Shaping a minibinder for a bacterial thioredoxin family protein

Our target is a thioredoxin family protein, or possibly one domain of it, from a Rhodocyclaceae bacterium. The site is made mostly of loops, with a little helix and strand alongside. Nothing here has been assayed: structures and binding effects alike are a model's predictions.

The target sequence: MTTDYTPDAIDQALIDAAAGPLLLDFGTNWCGWCRSARPLVDEIVAAHPLLRHVRIEDGPGRRLGRRYRVRHWPTLVLLSGGEERARVVRPGARDDLAPLLAHLDSQPE

The starting binder, 73 residues long: DNEERSRELVNFFRRLAEETDGPAKAFALKIVRQFGDADDPSDFMIESAFDYALEVFPEEYREEIRRMYRRLA

Predicted structure:
Amino acid sequence: MTTDYTPDAIDQALIDAAAGPLLLDFGTNWCGWCRSARPLVDEIVAAHPLLRHVRIEDGPGRRLGRRYRVRHWPTLVLLSGGEERARVVRPGARDDLAPLLAHLDSQPE
Amino acid sequence: DNEERSRELVNFFRRLAEETDGPAKAFALKIVRQFGDADDPSDFMIESAFDYALEVFPEEYREEIRRMYRRLA
């Protein structure tokens, strides 16, 4: 099931405390690139049950978007142990998600 | 300046929200809220807003929307 971008989806304290892999998905519900990327991202999320996926609304002055240096929508940031492991911007095809998959598929059970 | 761009963008969409209904109005009001008094929308945020505006507003608004984007770009 897909989620919408919301401004209060998560805060930095919850990000820092996350135990498993966390995919931060910055964008907006109306952005064309975000709408196009959604089915690709949702497929990855569905295939990785331990992956937490959070859609965070970004915009002018949004603190998390500025903290993670978001410069385009959507920007996908994969975190593990509070550290950025991979980043993908504006995926247009499944192959564009390869950096995320490389990390997720390398994890032991 | 960037504060002036944000104010012009917000005023434009506030006016469009007053003149329209349905999805176009809903989008315009969301832009007013999201861009509000924020000090510095980046170029990609402005471009994205106007791209979607061209998608959801009635055809008679297209030239006005394009003209405003050129003004702010």

On the target, one loop carries Trp30, with Arg35 in the following helix. Glu57 leads from a strand into a loop bearing Gly59 and Pro60, and another loop runs from Val70 to Trp73. The binder faces them with helices 2 and 3 and the loop between. Each round mutates the template, meaning the best design so far, and is judged against it.

Round 1. Lys30Phe is predicted to destabilize the complex. The binder's Lys30, in helix 2, only grazes the target's Trp30 and Glu57, whereas the ring packs against both. However, the binder's Gln34 loses its hydrogen bond to Glu57, and a positive charge disappears from beside that acid. Those losses may outweigh the packing, and we keep the starting design.

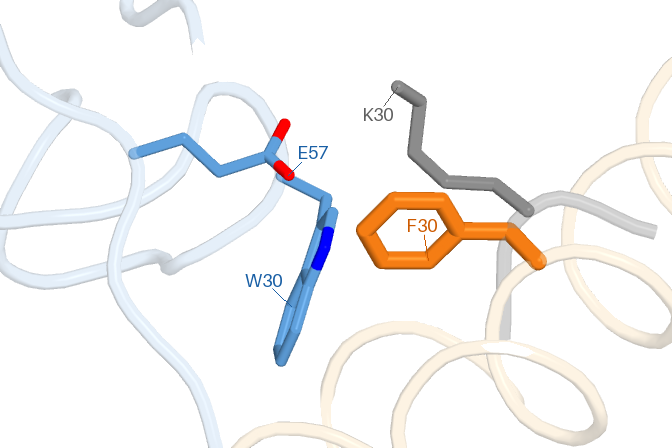
Lys30Phe beside the target's Trp30 and Glu57, with the old side chain in gray, the new one in orange and target residues in blue. Each close-up shows one of several predicted models, with close polar atoms joined by dashes; the discussion ignores those that don't recur across predictions.

Round 2. Once Gln34Met is in the sequence, predicted affinity is much higher. In helix 2, the glutamine hydrogen-bonds to the target's Trp30 and Glu57. Methionine gives up those bonds but packs against both residues and reaches Gly59 and Pro60. A flexible, nonpolar chain seems to suit this surface better than an amide. This becomes the template, and in it the binder's Lys30 forms a salt bridge with Glu57.

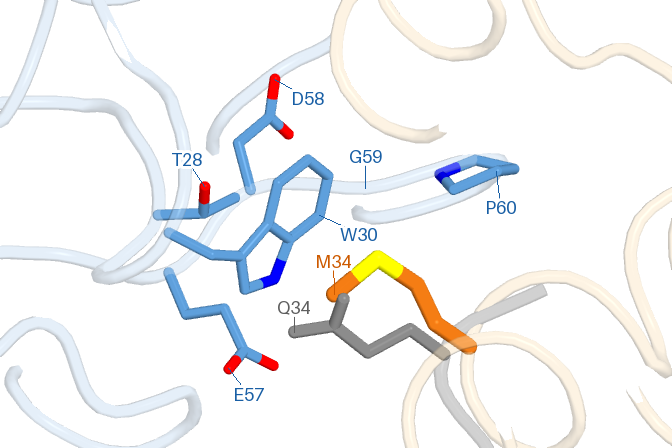
Gln34Met with the target's Trp30, Glu57, Gly59 and Pro60.

Round 3. In this model, Lys30Val + Phe35Trp appears to leave the binder far worse at binding. Valine cannot make the salt bridge to the target's Glu57 and only brushes Trp30. Further along helix 2, the new tryptophan keeps phenylalanine's contact with the target's Pro60 and adds Trp30, but the binder's Met34 loses Trp30, Gly59 and Pro60. The larger ring may be crowding its neighbor, though we cannot separate the two mutations. Neither is kept.

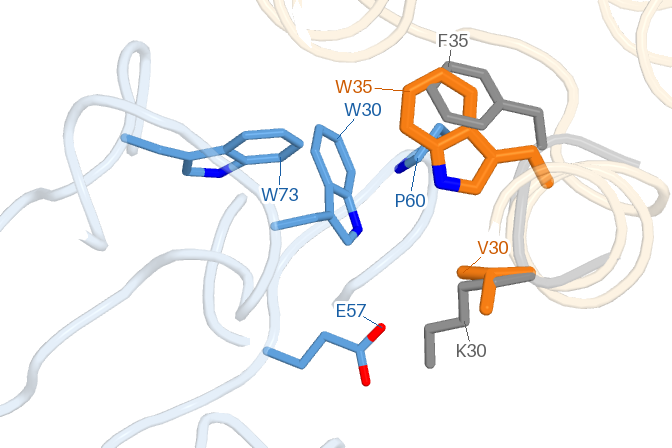
Lys30Val + Phe35Trp near the target's Trp30, Glu57 and Pro60.

Round 4. Our calculations indicate that Phe27Trp + Tyr52Val disfavors complex formation. Either ring at position 27, in helix 2, rests against the target's Trp30. In helix 3, valine retains Trp30 but lacks tyrosine's reach to the target's Arg35. The binder's Phe44 picks up the target's Val70, while the Lys30 salt bridge breaks. The lost contacts plausibly matter more, and the template stands.

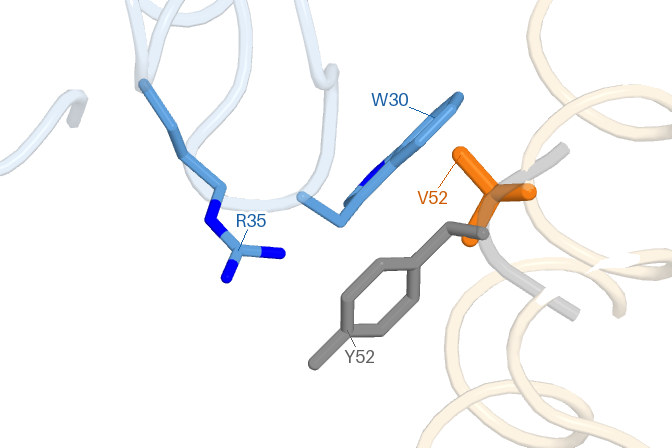
Tyr52Val beside the target's Trp30 and Arg35.

Round 5. With Lys30Tyr, predicted affinity falls below the template's. Tyrosine packs on and hydrogen-bonds to the target's Trp30 and Glu57, which looks attractive, but it sacrifices the salt bridge. The binder's Ile31 also leaves Trp30, and its Phe44 trades the target's Arg71 for Arg90. Once again, a ring here seems a poor exchange for lysine, so lysine stays.

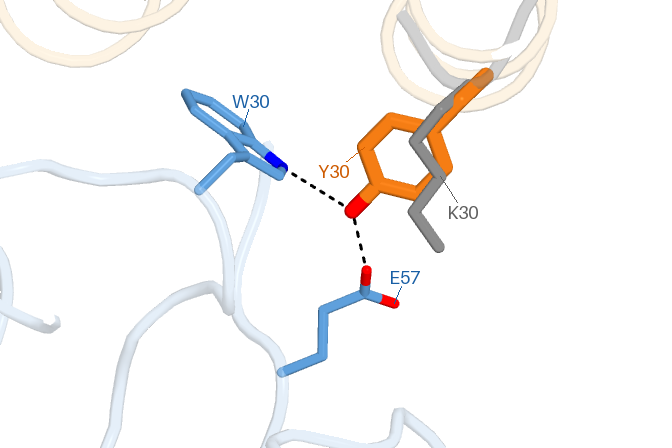
Lys30Tyr against the target's Trp30 and Glu57.

Round 6. For the Phe27Lys + Ser48Val variant, computed binding strength shrinks sharply. Lysine makes no lasting contact where phenylalanine lay against the target's Trp30. Valine, in helix 3, keeps serine's contacts with the target's Trp30 and Trp73 and adds Cys31. Elsewhere, the binder's Ile31 loses Trp30, the Lys30 salt bridge opens, and Phe44 shifts from the target's Arg71 toward Trp33 and Arg90. Uncovering Trp30 is a likely cost, though valine's branching may also disturb the fit. We discard the pair.

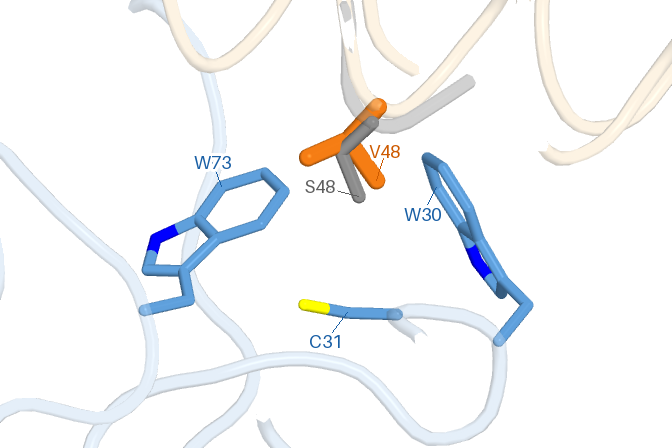
Ser48Val among the target's Trp30, Cys31 and Trp73.

Round 7. Phe35Met + Tyr52Met is predicted to destabilize the complex greatly. The methionines preserve the rings' contacts with the target's Pro60 and Trp30, respectively, but position 52 lets go of Arg35. The binder's Glu55 and Lys30 lose their salt bridges to the target's Arg35 and Glu57, and Met34 loses Gly59, although Phe44 gains Val70. Perhaps the rigid rings help hold these neighbors in place. We retain both rings.

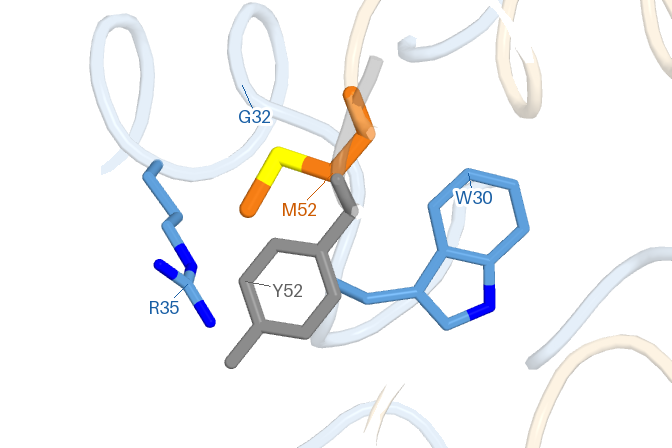
Tyr52Met near the target's Trp30, Gly32 and Arg35.

Round 8. Once Asp37Gly + Ser42Leu is in place, affinity is expected to be higher. Both positions lie in the loop between binder helices 2 and 3, and neither original residue holds a steady contact. Glycine makes none either, while leucine lightly touches the target's Arg66 and Val70. So little contact hardly explains the gain; glycine might let the loop turn more easily. Both mutations enter the template.

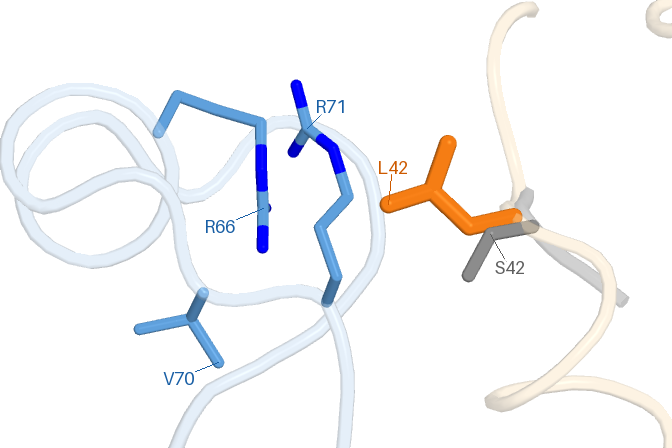
Ser42Leu near the target's Arg66, Val70 and Arg71.

Round 9. Phe44Leu + Ser48Gly appears, in the model, to make binding far worse. In the template, these helix 3 residues cover a good deal of the target: Phe44 lies along Val70, Arg71, His72 and Trp73, and Ser48 meets Trp30 and Trp73. The variant cannot be placed on the target with confidence, so we have no new contacts to read. Losing a broad ring could hurt, as could putting flexible glycine into a helix. The template is unchanged.

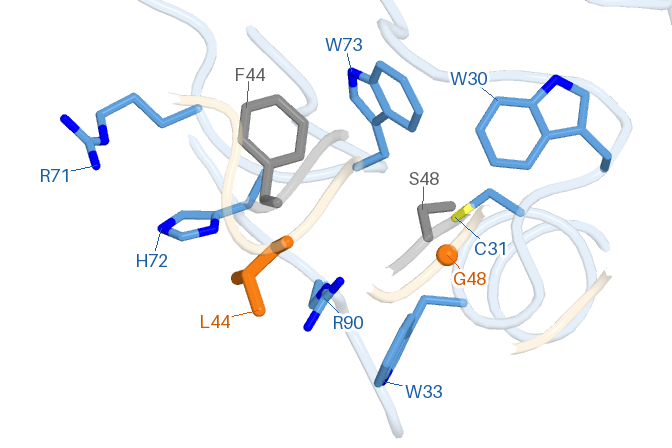
Phe44Leu + Ser48Gly with the target's Trp30, Arg71, His72 and Trp73.

Round 10. The calculations indicate that Phe27Tyr + Leu42His works against complex formation. Tyrosine packs on the target's Trp30 as phenylalanine does. Histidine, like leucine, only skims the target, touching Arg66 and Arg71 instead of Arg66 and Val70. The clearest loss is the salt bridge from the binder's Lys30, which has now vanished in every variant altering position 27, though always alongside a second mutation. We carry neither forward.

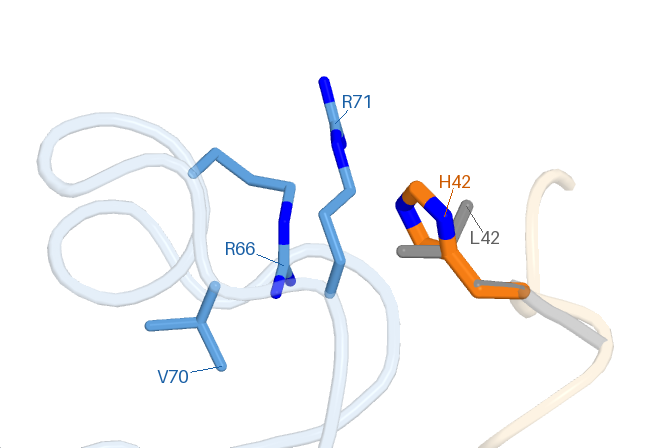
Leu42His near the target's Arg66, Val70 and Arg71.

Round 11. With Lys30Arg + Met34Phe, modelled affinity drops far below the template's. Arginine keeps the charge yet makes no salt bridge to the target's Glu57, merely brushing Trp30. Phenylalanine keeps all of methionine's partners and adds the target's Thr28 and Trp73. Touching more of the target is evidently not enough: the ring may fit awkwardly, or the missing bridge may dominate. Lysine and methionine remain.

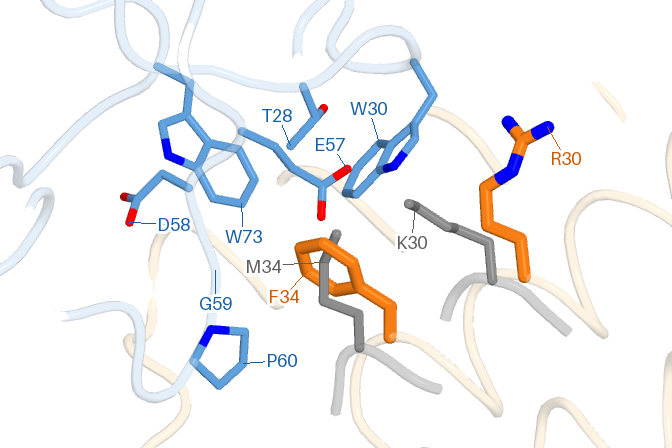
Lys30Arg + Met34Phe with the target's Thr28, Trp30, Glu57, Pro60 and Trp73.

Round 12. For Phe44Trp + Ala49Asp, predicted binding weakens drastically. The model finds no trustworthy arrangement of the complex, so we can only reason from the template. Tryptophan may not fit where phenylalanine meets the target's Val70 to Trp73 loop. Aspartate puts a charge where alanine, also in helix 3, packs on the target's Trp30, and burying a charge is usually costly. Both are dropped.

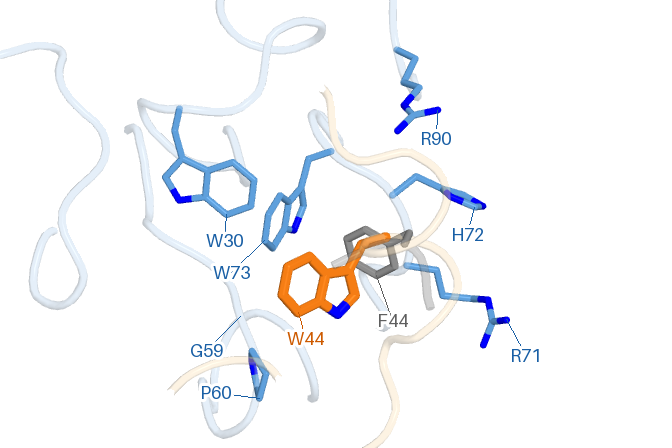
Phe44Trp with the target's Arg71, His72 and Trp73.

Round 13. Asp40Glu + Met45Leu strongly destabilizes the modelled complex. In the binder's loop, glutamate keeps aspartate's hydrogen bond to the backbone of the target's Gly61, and adds packing on Pro60 and a salt bridge to Arg66. In helix 3, leucine keeps methionine's contacts with the target's Pro60 and Trp73 but misses Gly59. The binder's Pro41 also loses Pro60, and Ser48 loses Trp73. The new bridge apparently cannot compensate for looser packing, and we keep the template.

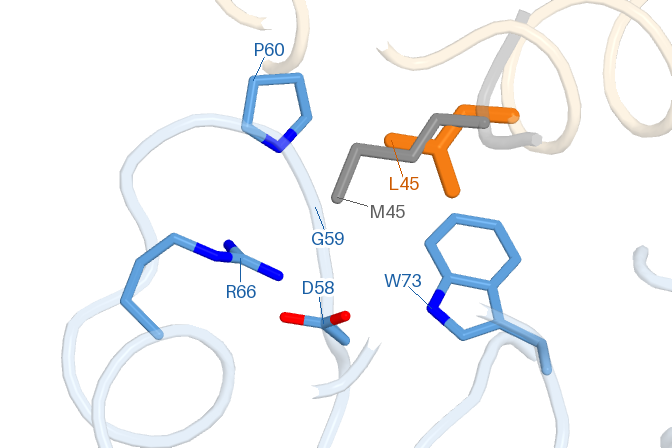
Met45Leu with the target's Gly59, Pro60 and Trp73.

Round 14. Once Asp40Leu + Ala49Met is introduced, computed affinity is lower. Leucine cannot make the hydrogen bond to the target's Gly61 and only grazes Pro60. The binder's Met34, Ala38 and Pro41 all come away from Pro60, though Asp39 moves onto it. Methionine packs on the target's Trp30, as alanine does. This suggests that Asp40 helps seat the loop, but its effect is not isolated. Neither mutation stays.

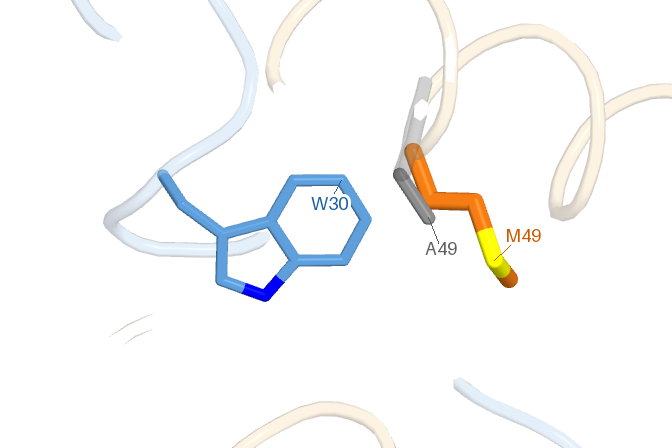
Ala49Met beside the target's Trp30.

Round 15. In this model, Glu3Arg + Ala49Val appears to make the binder better at binding. Position 3, in helix 1, has no steady target contact before or after. Valine takes over alanine's packing on the target's Trp30, while the binder's Met34 and Pro41 lose Pro60. The contacts leave the gain unexplained: valine may fit more snugly, or the charge reversal may act indirectly. The pair joins the template.

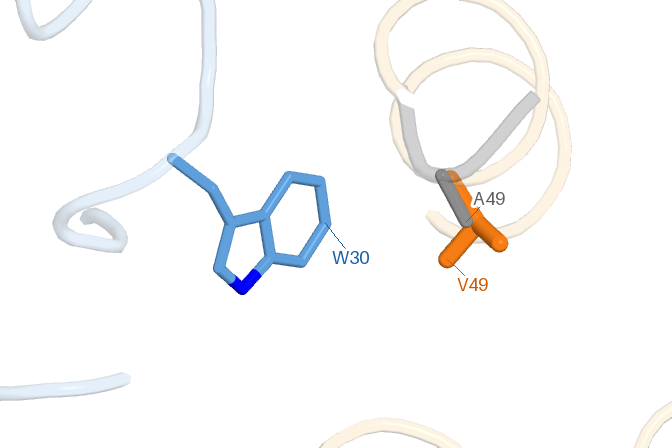
Ala49Val beside the target's Trp30.

Round 16. Our calculations indicate that Phe12Leu + Thr20Val is roughly neutral toward complex formation. Position 12 is in the binder's helix 1 and position 20 in the loop after it. Neither engages the target with either side chain, which fits the outcome. The template stays as it is.

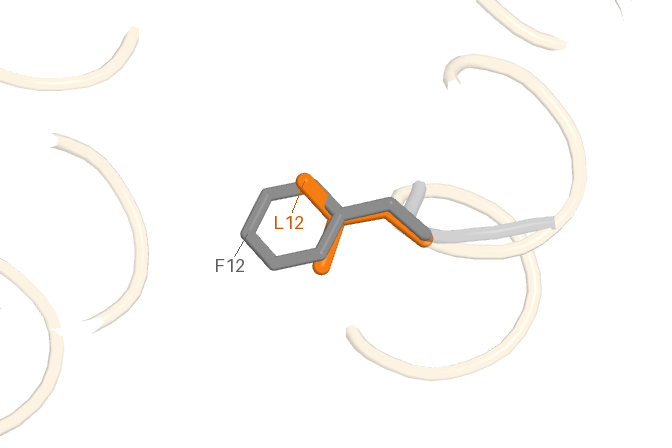
Phe12Leu, with no target residue close enough to be drawn.

Round 17. With Ile31Leu + Phe44Met, predicted affinity is greatly diminished. In helix 2, leucine loses isoleucine's contact with the target's Trp30. Methionine holds only the target's Arg71, giving up Val70, His72 and Trp73. The binder's Lys30 gains Trp30, Met34 regains Pro60, and Glu47 forms a salt bridge with the target's Arg90, but these seem a poor substitute for the lost packing. We set the pair aside.

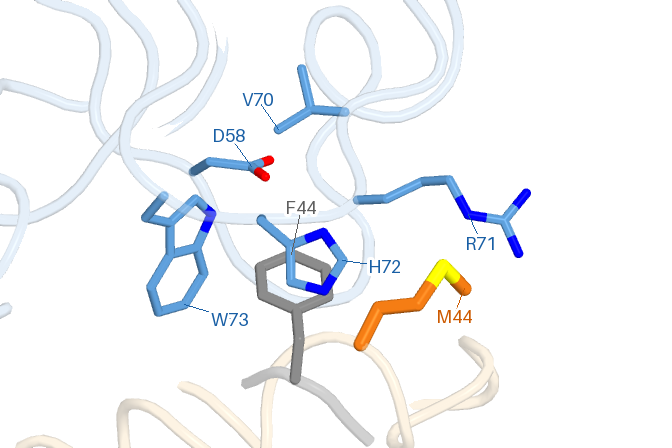
Phe44Met with the target's Val70, Arg71, His72 and Trp73.

The best design is therefore the template from round 15, carrying Glu3Arg + Gln34Met + Asp37Gly + Ser42Leu + Ala49Val. It is predicted to bind far better than the starting design, and its interface is modelled with confidence.

The final sequence: DNRERSRELVNFFRRLAEETDGPAKAFALKIVRMFGGADDPLDFMIESVFDYALEVFPEEYREEIRRMYRRLA

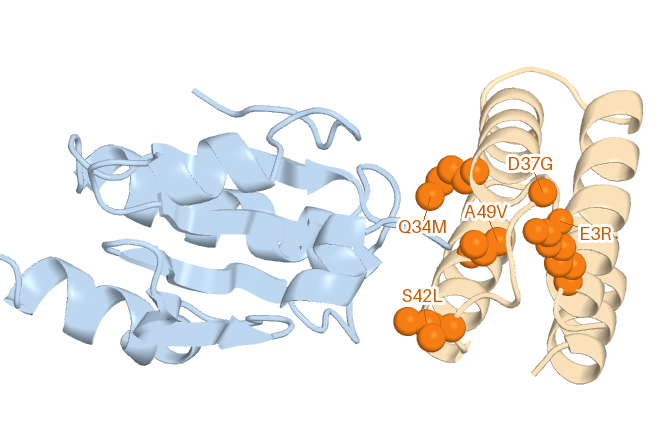
The whole final complex, with the target in pale blue, the binder in pale orange and side chains that differ from the start as orange spheres.

So what does this target want? The predictions favor surrounding its Trp30 with largely nonpolar side chains: rings at binder positions 27 and 52, isoleucine at 31, valine at 49 and flexible methionine at 34, the only mutation to improve the design on its own. They favor the binder's Phe44 along the target's Val70 to Trp73 loop, a small serine at 48 meeting both tryptophans, and Phe35, Ala38 and Met45 around the target's Pro60. For polar contacts, they favor the binder's Lys30 and Glu55 opposite the target's Glu57 and Arg35, and keeping aspartate at 40.

The predictions argue against replacing the binder's Lys30 or Phe44, placing charges at 27 or 49 against the target's Trp30, and exchanging the rings at 35 and 52. Much of that evidence comes from paired mutations, so individual blame is uncertain. Above all, they caution against gaining a new contact at the expense of the packing and salt bridges already in place.